The target is a leucine-rich repeat variant.

Target sequence: MSSSKWNTANDPDTSPETLNGLSNDPDWLIRSAVAKNRNTPKETLKKLAKDNEWIVRNNIAINPNTPVDTLHELSNDKDTLVRINVGKNQHADIETVKKLSFDDKVWGVRKNATDSGRV

Starting minibinder sequence: STREMYQAAADQLEEKLPMLPEAVREEMEKLIELVRSGKASRKEILKRYRALEKKDPNAADVFFAGMAKAMEKHGMPDEVPEFYRELQKR

Folding the sequences together gives this model.
Amino acid sequence: MSSSKWNTANDPDTSPETLNGLSNDPDWLIRSAVAKNRNTPKETLKKLAKDNEWIVRNNIAINPNTPVDTLHELSNDKDTLVRINVGKNQHADIETVKKLSFDDKVWGVRKNATDSGRV
Amino acid sequence: STREMYQAAADQLEEKLPMLPEAVREEMEKLIELVRSGKASRKEILKRYRALEKKDPNAADVFFAGMAKAMEKHGMPDEVPEFYRELQKR
């Protein structure tokens, strides 16, 4: 039964509506799979970007379909890995990558944003 | 401690086993036992992680997440980026 939700959340063919429903699951494991799924609708990605689990937010930072404004918000995330992955996301706008490259308090975040080659 | 972190990671991952596809449960169980034992080198853990990743990358993400959460809980936040970098190496 629980493997059924896991399989559904990871299935690239799962409907956006089903993925949105699964994004409300109490288990962070299911929500993190939804955050990673390329078929997850943009409004669901925006919601999961505010998830209390950093691992869920980290998967939003990695997802190539995450909206630009959501990536910009995640560039202020308290967790270092989330900010690193925003700087590595090729869909982050240049303003976001520049901020991470020059202004971030953590050297590793600045380095990864710079290494993306966009600044 | 590192041992406490590994025990916490193993406990959390074991709790999640029923959610994984049956096809990868045995491989994940072996990886969990390596972590719990405290005997496996980092190289052996990475080798088994790579094997799991090749078979089911989503199951490998579960292992990463469990280790990362345990590292965060046990006061090793600086090790999370290093651990992540090691998992990305070939």

All structures and binding outcomes here are computed predictions, not measurements.

Round 1 tries P18L/P21T, and predicted affinity falls. The binder's P18 only grazes target S2 and S3, while P21, in the loop after helix 1, rests against target W6. The variant cannot be placed reliably on the target. Prolines restrict the backbone, so losing both may loosen this loop.

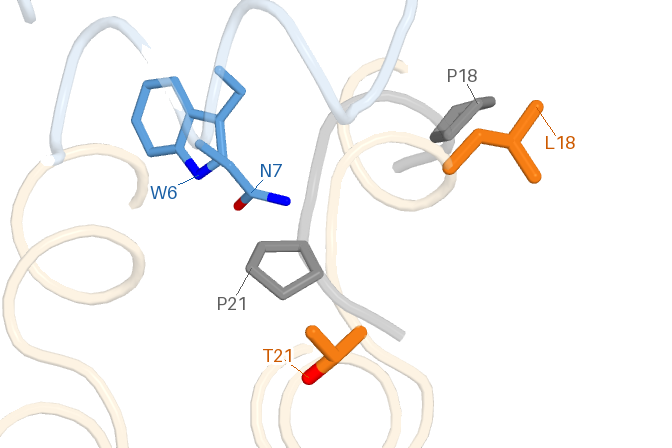
P18L/P21T near target W6 and N7, with old side chains gray, new ones orange and target residues blue. In every panel, a dashed line is a polar contact in that particular model; the text goes by what most predictions agree on, which may be fewer bonds.

Round 2 sets P21F/K69L/V80I against the current lead, still the starting design: predicted binding is weaker. Besides replacing P21, this removes the binder's K69 on helix 4, which lies across target W28 and I55 and forms a salt bridge with E53. It also enlarges V80 on helix 5, against target W54 and L81. No clear binding mode emerges, and the missing charge is one suspect among several.

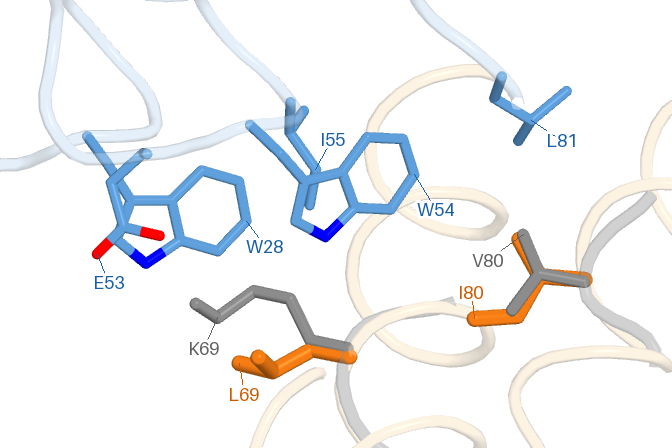
K69L/V80I laid onto the earlier design's pose, with target W28, E53, W54, I55 and L81.

In round 3, K16L/P21D makes a poorer predicted binder than the current lead. On helix 1, K16 pairs with target D27 and leans on W28. Leucine cannot keep that salt bridge, and aspartate would bring a charge toward target W6. Either could hurt, but the new contacts are uncertain.

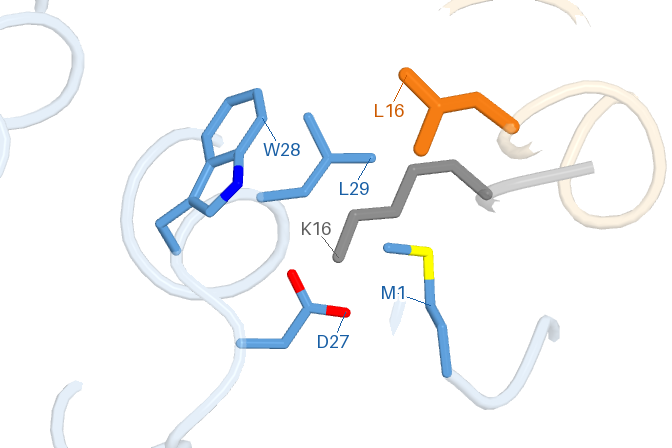
K16L beside target D27, W28 and L29.

The binder bearing N58G/K69Q/E72Q, in round 4, is expected to stick less well than the current lead. All three sit on helix 4. Originally, N58 touches target W6 and hydrogen-bonds to N10 and K36, while binder E72 hydrogen-bonds to target W54. The variant has no dependable placement, plausibly because it gives up both the N58 side chain and the K69 charge.

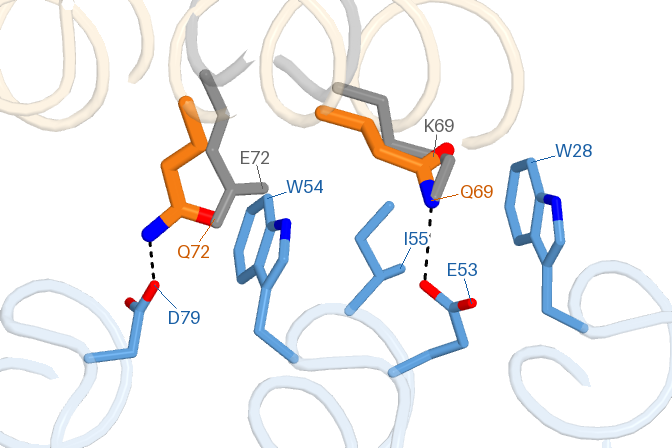
K69Q/E72Q with target W28, E53, W54, I55 and D79.

Should the binder carry R25N/Y84N, as in round 5, its predicted affinity holds about steady. Position 25 on helix 2 loses a glancing contact with target S3, and N84 on helix 5 meets target L81 as the tyrosine did. The tyrosine ring apparently adds little. The starting design stays in front.

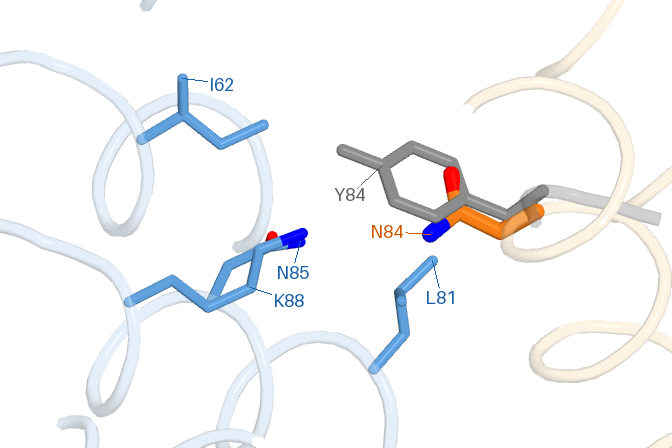
Y84N near target I62, L81, N85 and K88.

Round 6 compares L20F/V24I with the current lead: roughly equivalent in the prediction, and not kept. In the binder's loop, F20 takes over leucine's contact with target W6, while position 24 stays off the interface. Binder M19 gains a contact with that tryptophan as P21 loses one, which suggests the packing is merely reshuffled.

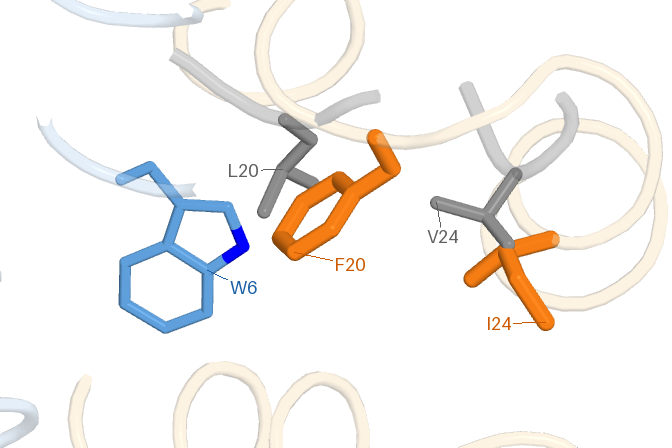
L20F/V24I with target W6.

In round 7, N58E/Y84R yields a poorer predicted binder, with no trustworthy position on the target. Glutamate is longer than the asparagine that bonds to target N10 and K36, and its side chain cannot donate a hydrogen bond. Arginine brings a charge toward the nonpolar target L81. Their effects cannot be separated.

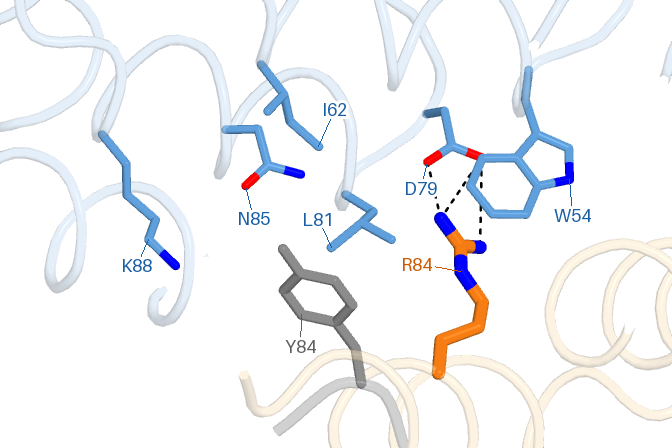
Y84R among target W54, I62, D79, L81, N85 and K88.

Round 8's binder, bearing M19I/P77Q, is predicted to stick better than the current lead. At the end of helix 1, M19 lay against target D27, L29 and I30; I19 keeps L29 and reaches W6. The backbones of binder P18 and I19 now hydrogen-bond to target S3. On helix 5, Q77 hydrogen-bonds to target D79, where proline made no lasting contact. Either the branched hydrophobe or the new amide could be helping, and both carry forward.

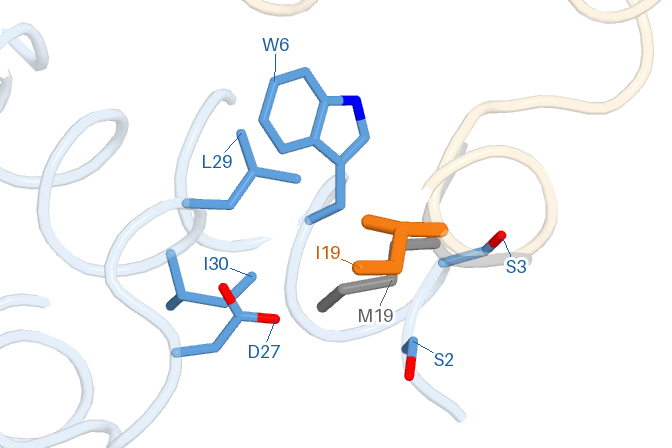
M19I with target S3, W6, D27, L29 and I30.

With N58E/V62I in round 9, predicted affinity drops steeply. The binder's V62, on helix 4, nestles against target W6 and L29, and binder N58 touches the same tryptophan. Enlarging both may crowd it, although the modelled complex is too uncertain to show this.

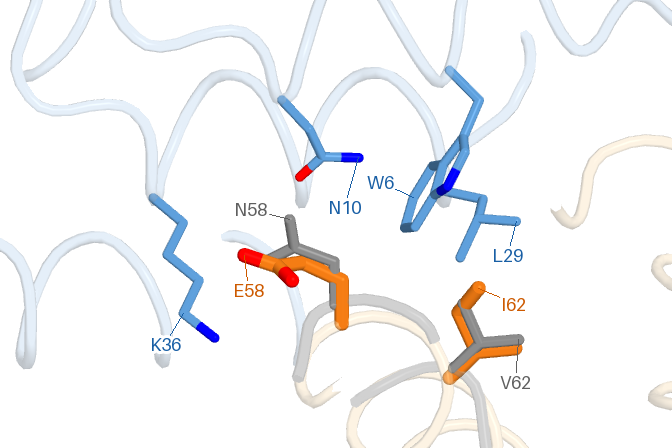
N58E/V62I beside target W6, N10, L29 and K36.

Round 10 weighs N58E/V62I/Q77S against the current lead: far weaker predicted binding, again without a settled placement. The previous pair returns, and the glutamine that reaches target D79 shrinks to serine, which rescues nothing. Every variant with N58E so far has lost ground, but none tests it alone.

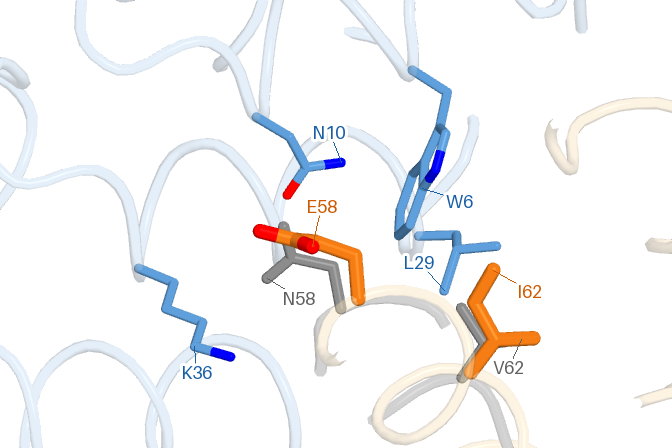
The N58E/V62I portion of this variant, with target W6, N10, L29 and K36.

Relative to the current lead, round 11's I19K/A68E makes a much poorer predicted binder. I19 sits against target W6 and L29, and the binder's small A68, on helix 4, against target W54. The new contacts are unresolved, but long, charged side chains probably suit these nonpolar surfaces badly.

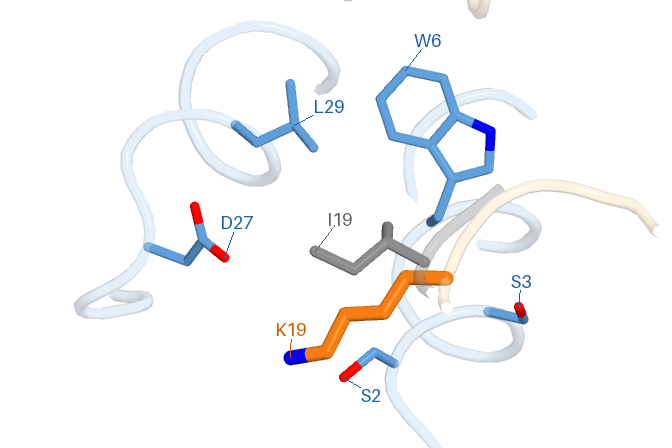
I19K laid onto the earlier design's pose, near target S3, W6, D27 and L29.

The binder bearing R25I/Q77N, in round 12, is expected to stick far worse. R25 only brushes target S3, and asparagine may be too short to keep the bond from Q77 to target D79. No reliable complex emerges, and these modest contacts do not explain so large a drop.

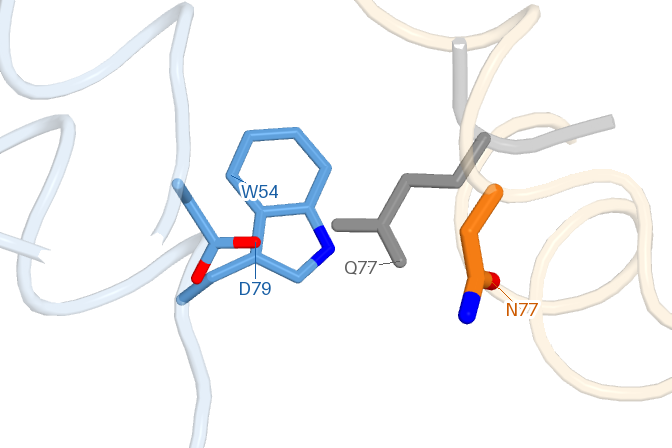
Q77N with target W54 and D79.

Give the binder V62A/E72Q, as round 13 does, and predicted affinity rises. A62 still touches target W6 and L29, with less bulk. Q72 keeps the hydrogen bond to target W54 and also rests against it. In the starting design, E72 sat near the likewise negative target D79, so a neutral amide may ease repulsion. The gain comes even though binder P18 and I19 lose their bonds to target S3, and binder N58 its bond to target N10. E72Q also appeared in the unsuccessful round 4, a reminder that a grouped result is no verdict on each member. Both substitutions join the lead.

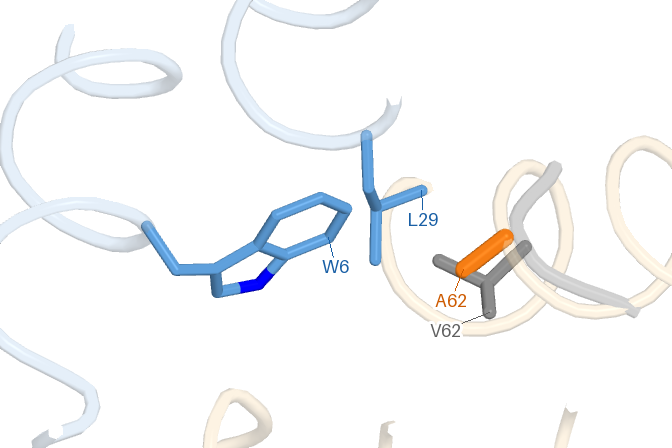
V62A beside target W6 and L29.

Round 14 puts Q12I/P81I/Y84W up against the current lead: stronger predicted binding. Position 12 on helix 1 skims target W28 both before and after, so the visible changes are on helix 5. I81 keeps proline's contact with target I84 and adds T80. Binder W84 spans target I62, L81 and N85, where tyrosine met only L81. Broader packing is a likely explanation, though no substitution is isolated. All three carry forward.

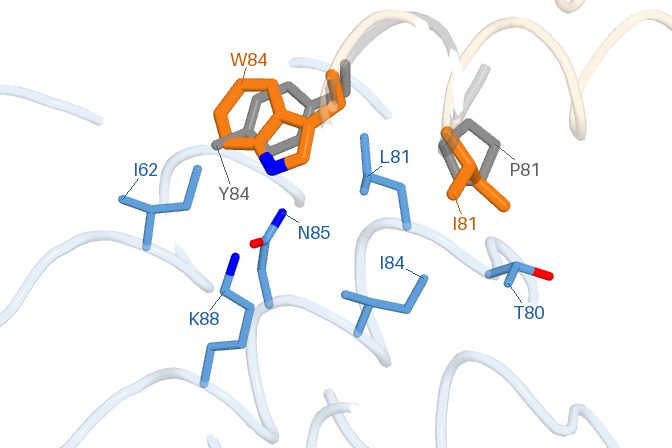
P81I/Y84W among target I62, T80, L81, I84, N85 and K88.

In round 15, I19T/W84I makes a poorer predicted binder than this new lead. T19 keeps target W6, adds L29 and hydrogen-bonds to D27. Binder I12 also settles against target W28, and binder Q77 regains its bond to target D79. However, isoleucine at 84 reaches only target L81, and binder I81 loses target T80. The lost helix 5 packing may outweigh those gains, though a more polar residue at 19 could also cost something.

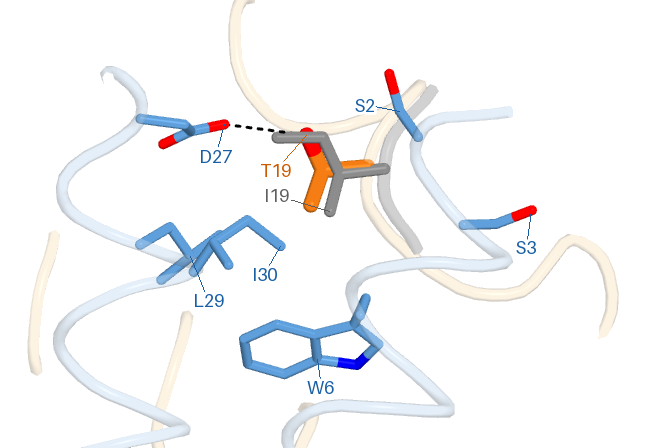
I19T with target S3, W6, D27, L29 and I30.

The binder bearing E4K/E29R, in round 16, is predicted to stick about as well as the current lead, which stays. These positions on helices 1 and 2 make no persistent target contact with either charge, which probably explains the indifference.

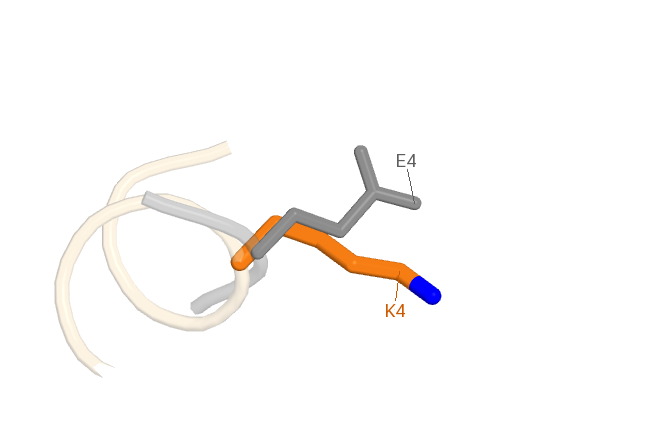
E4K, with no target residue close enough to draw.

Should the binder carry E15S/R25Q/E29R, as in round 17, its computed affinity is essentially unchanged. Position 15 on helix 1 and positions 25 and 29 on helix 2 do not steadily engage the target before or after. None of the substitutions is kept.

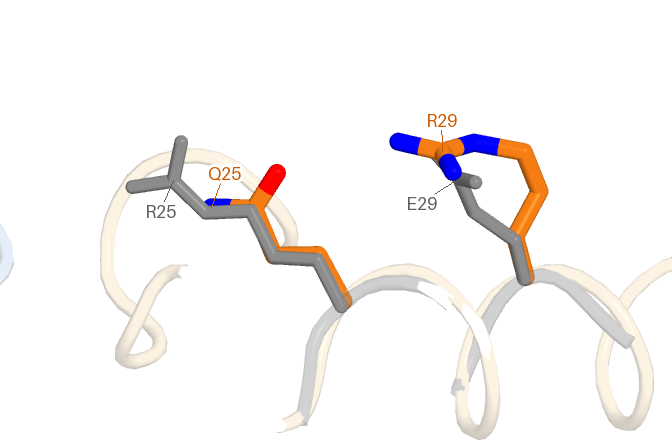
R25Q/E29R, with no target residue in drawing range.

Round 18 sets E26P/A51K against the current lead: about equivalent in predicted binding, so the lead stands. Both sites, on helices 2 and 3, remain outside the interface. Proline can disrupt a helix, but no binding penalty is apparent here.

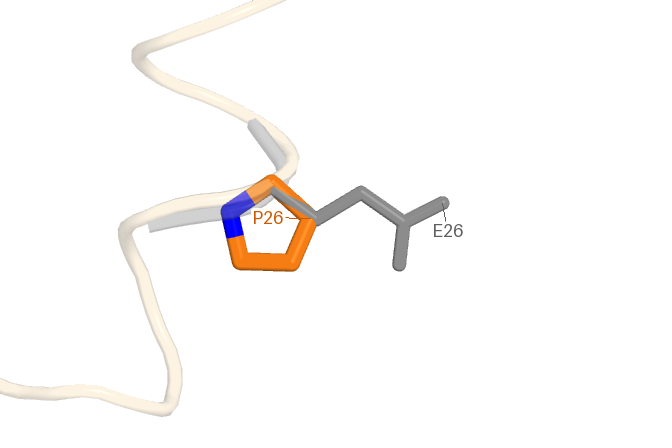
E26P, with no target residue near enough to show.

The best design is the one from round 14, carrying Q12I/M19I/V62A/E72Q/P77Q/P81I/Y84W. It is predicted to bind far better than the start, with a confidently modelled interface.

Final sequence: STREMYQAAADILEEKLPILPEAVREEMEKLIELVRSGKASRKEILKRYRALEKKDPNAADAFFAGMAKAMQKHGMQDEVIEFWRELQKR

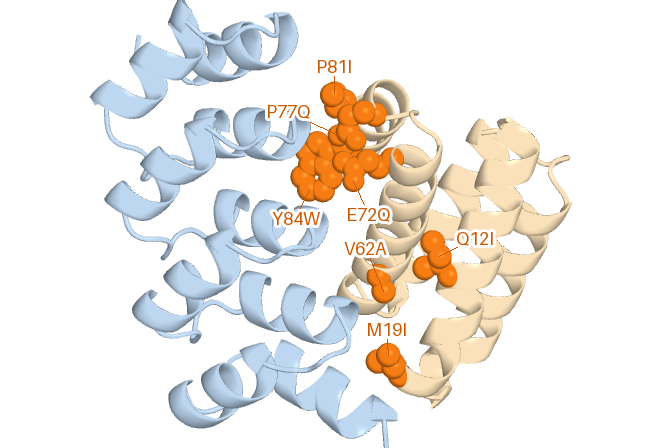
The whole final complex, with the target pale blue, the binder pale orange and side chains that differ from the start as orange spheres.

The predictions favor a binder that covers the target's W6, W28 and W54 with mostly nonpolar surfaces. Binder I19, L20, P21 and A62 gather around target W6, while the small A65 fits against target W28 and I55, and binder A68 against target W54. On helix 5, they favor substantial hydrophobic side chains: V80 on target W54, I81 on target T80 and I84, and a broad W84 across target I62, L81 and N85.

Around this packing, the favored design matches charges, pairing binder K16, D61 and K69 with target D27, K36 and E53, respectively. Neutral amides supply hydrogen bonds, from binder N58 to target K36 and from binder Q72 to target W54 and D79.

Because substitutions always come in groups, the cautions are inferences. The predictions disfavor variants that replace binder P21 or N58, remove the lysines at 16 or 69, enlarge position 62, put charges at 19 and 68, or shrink W84. Changes away from the interface, at binder positions such as 4, 15, 26, 29 and 51, leave predicted binding about where it was.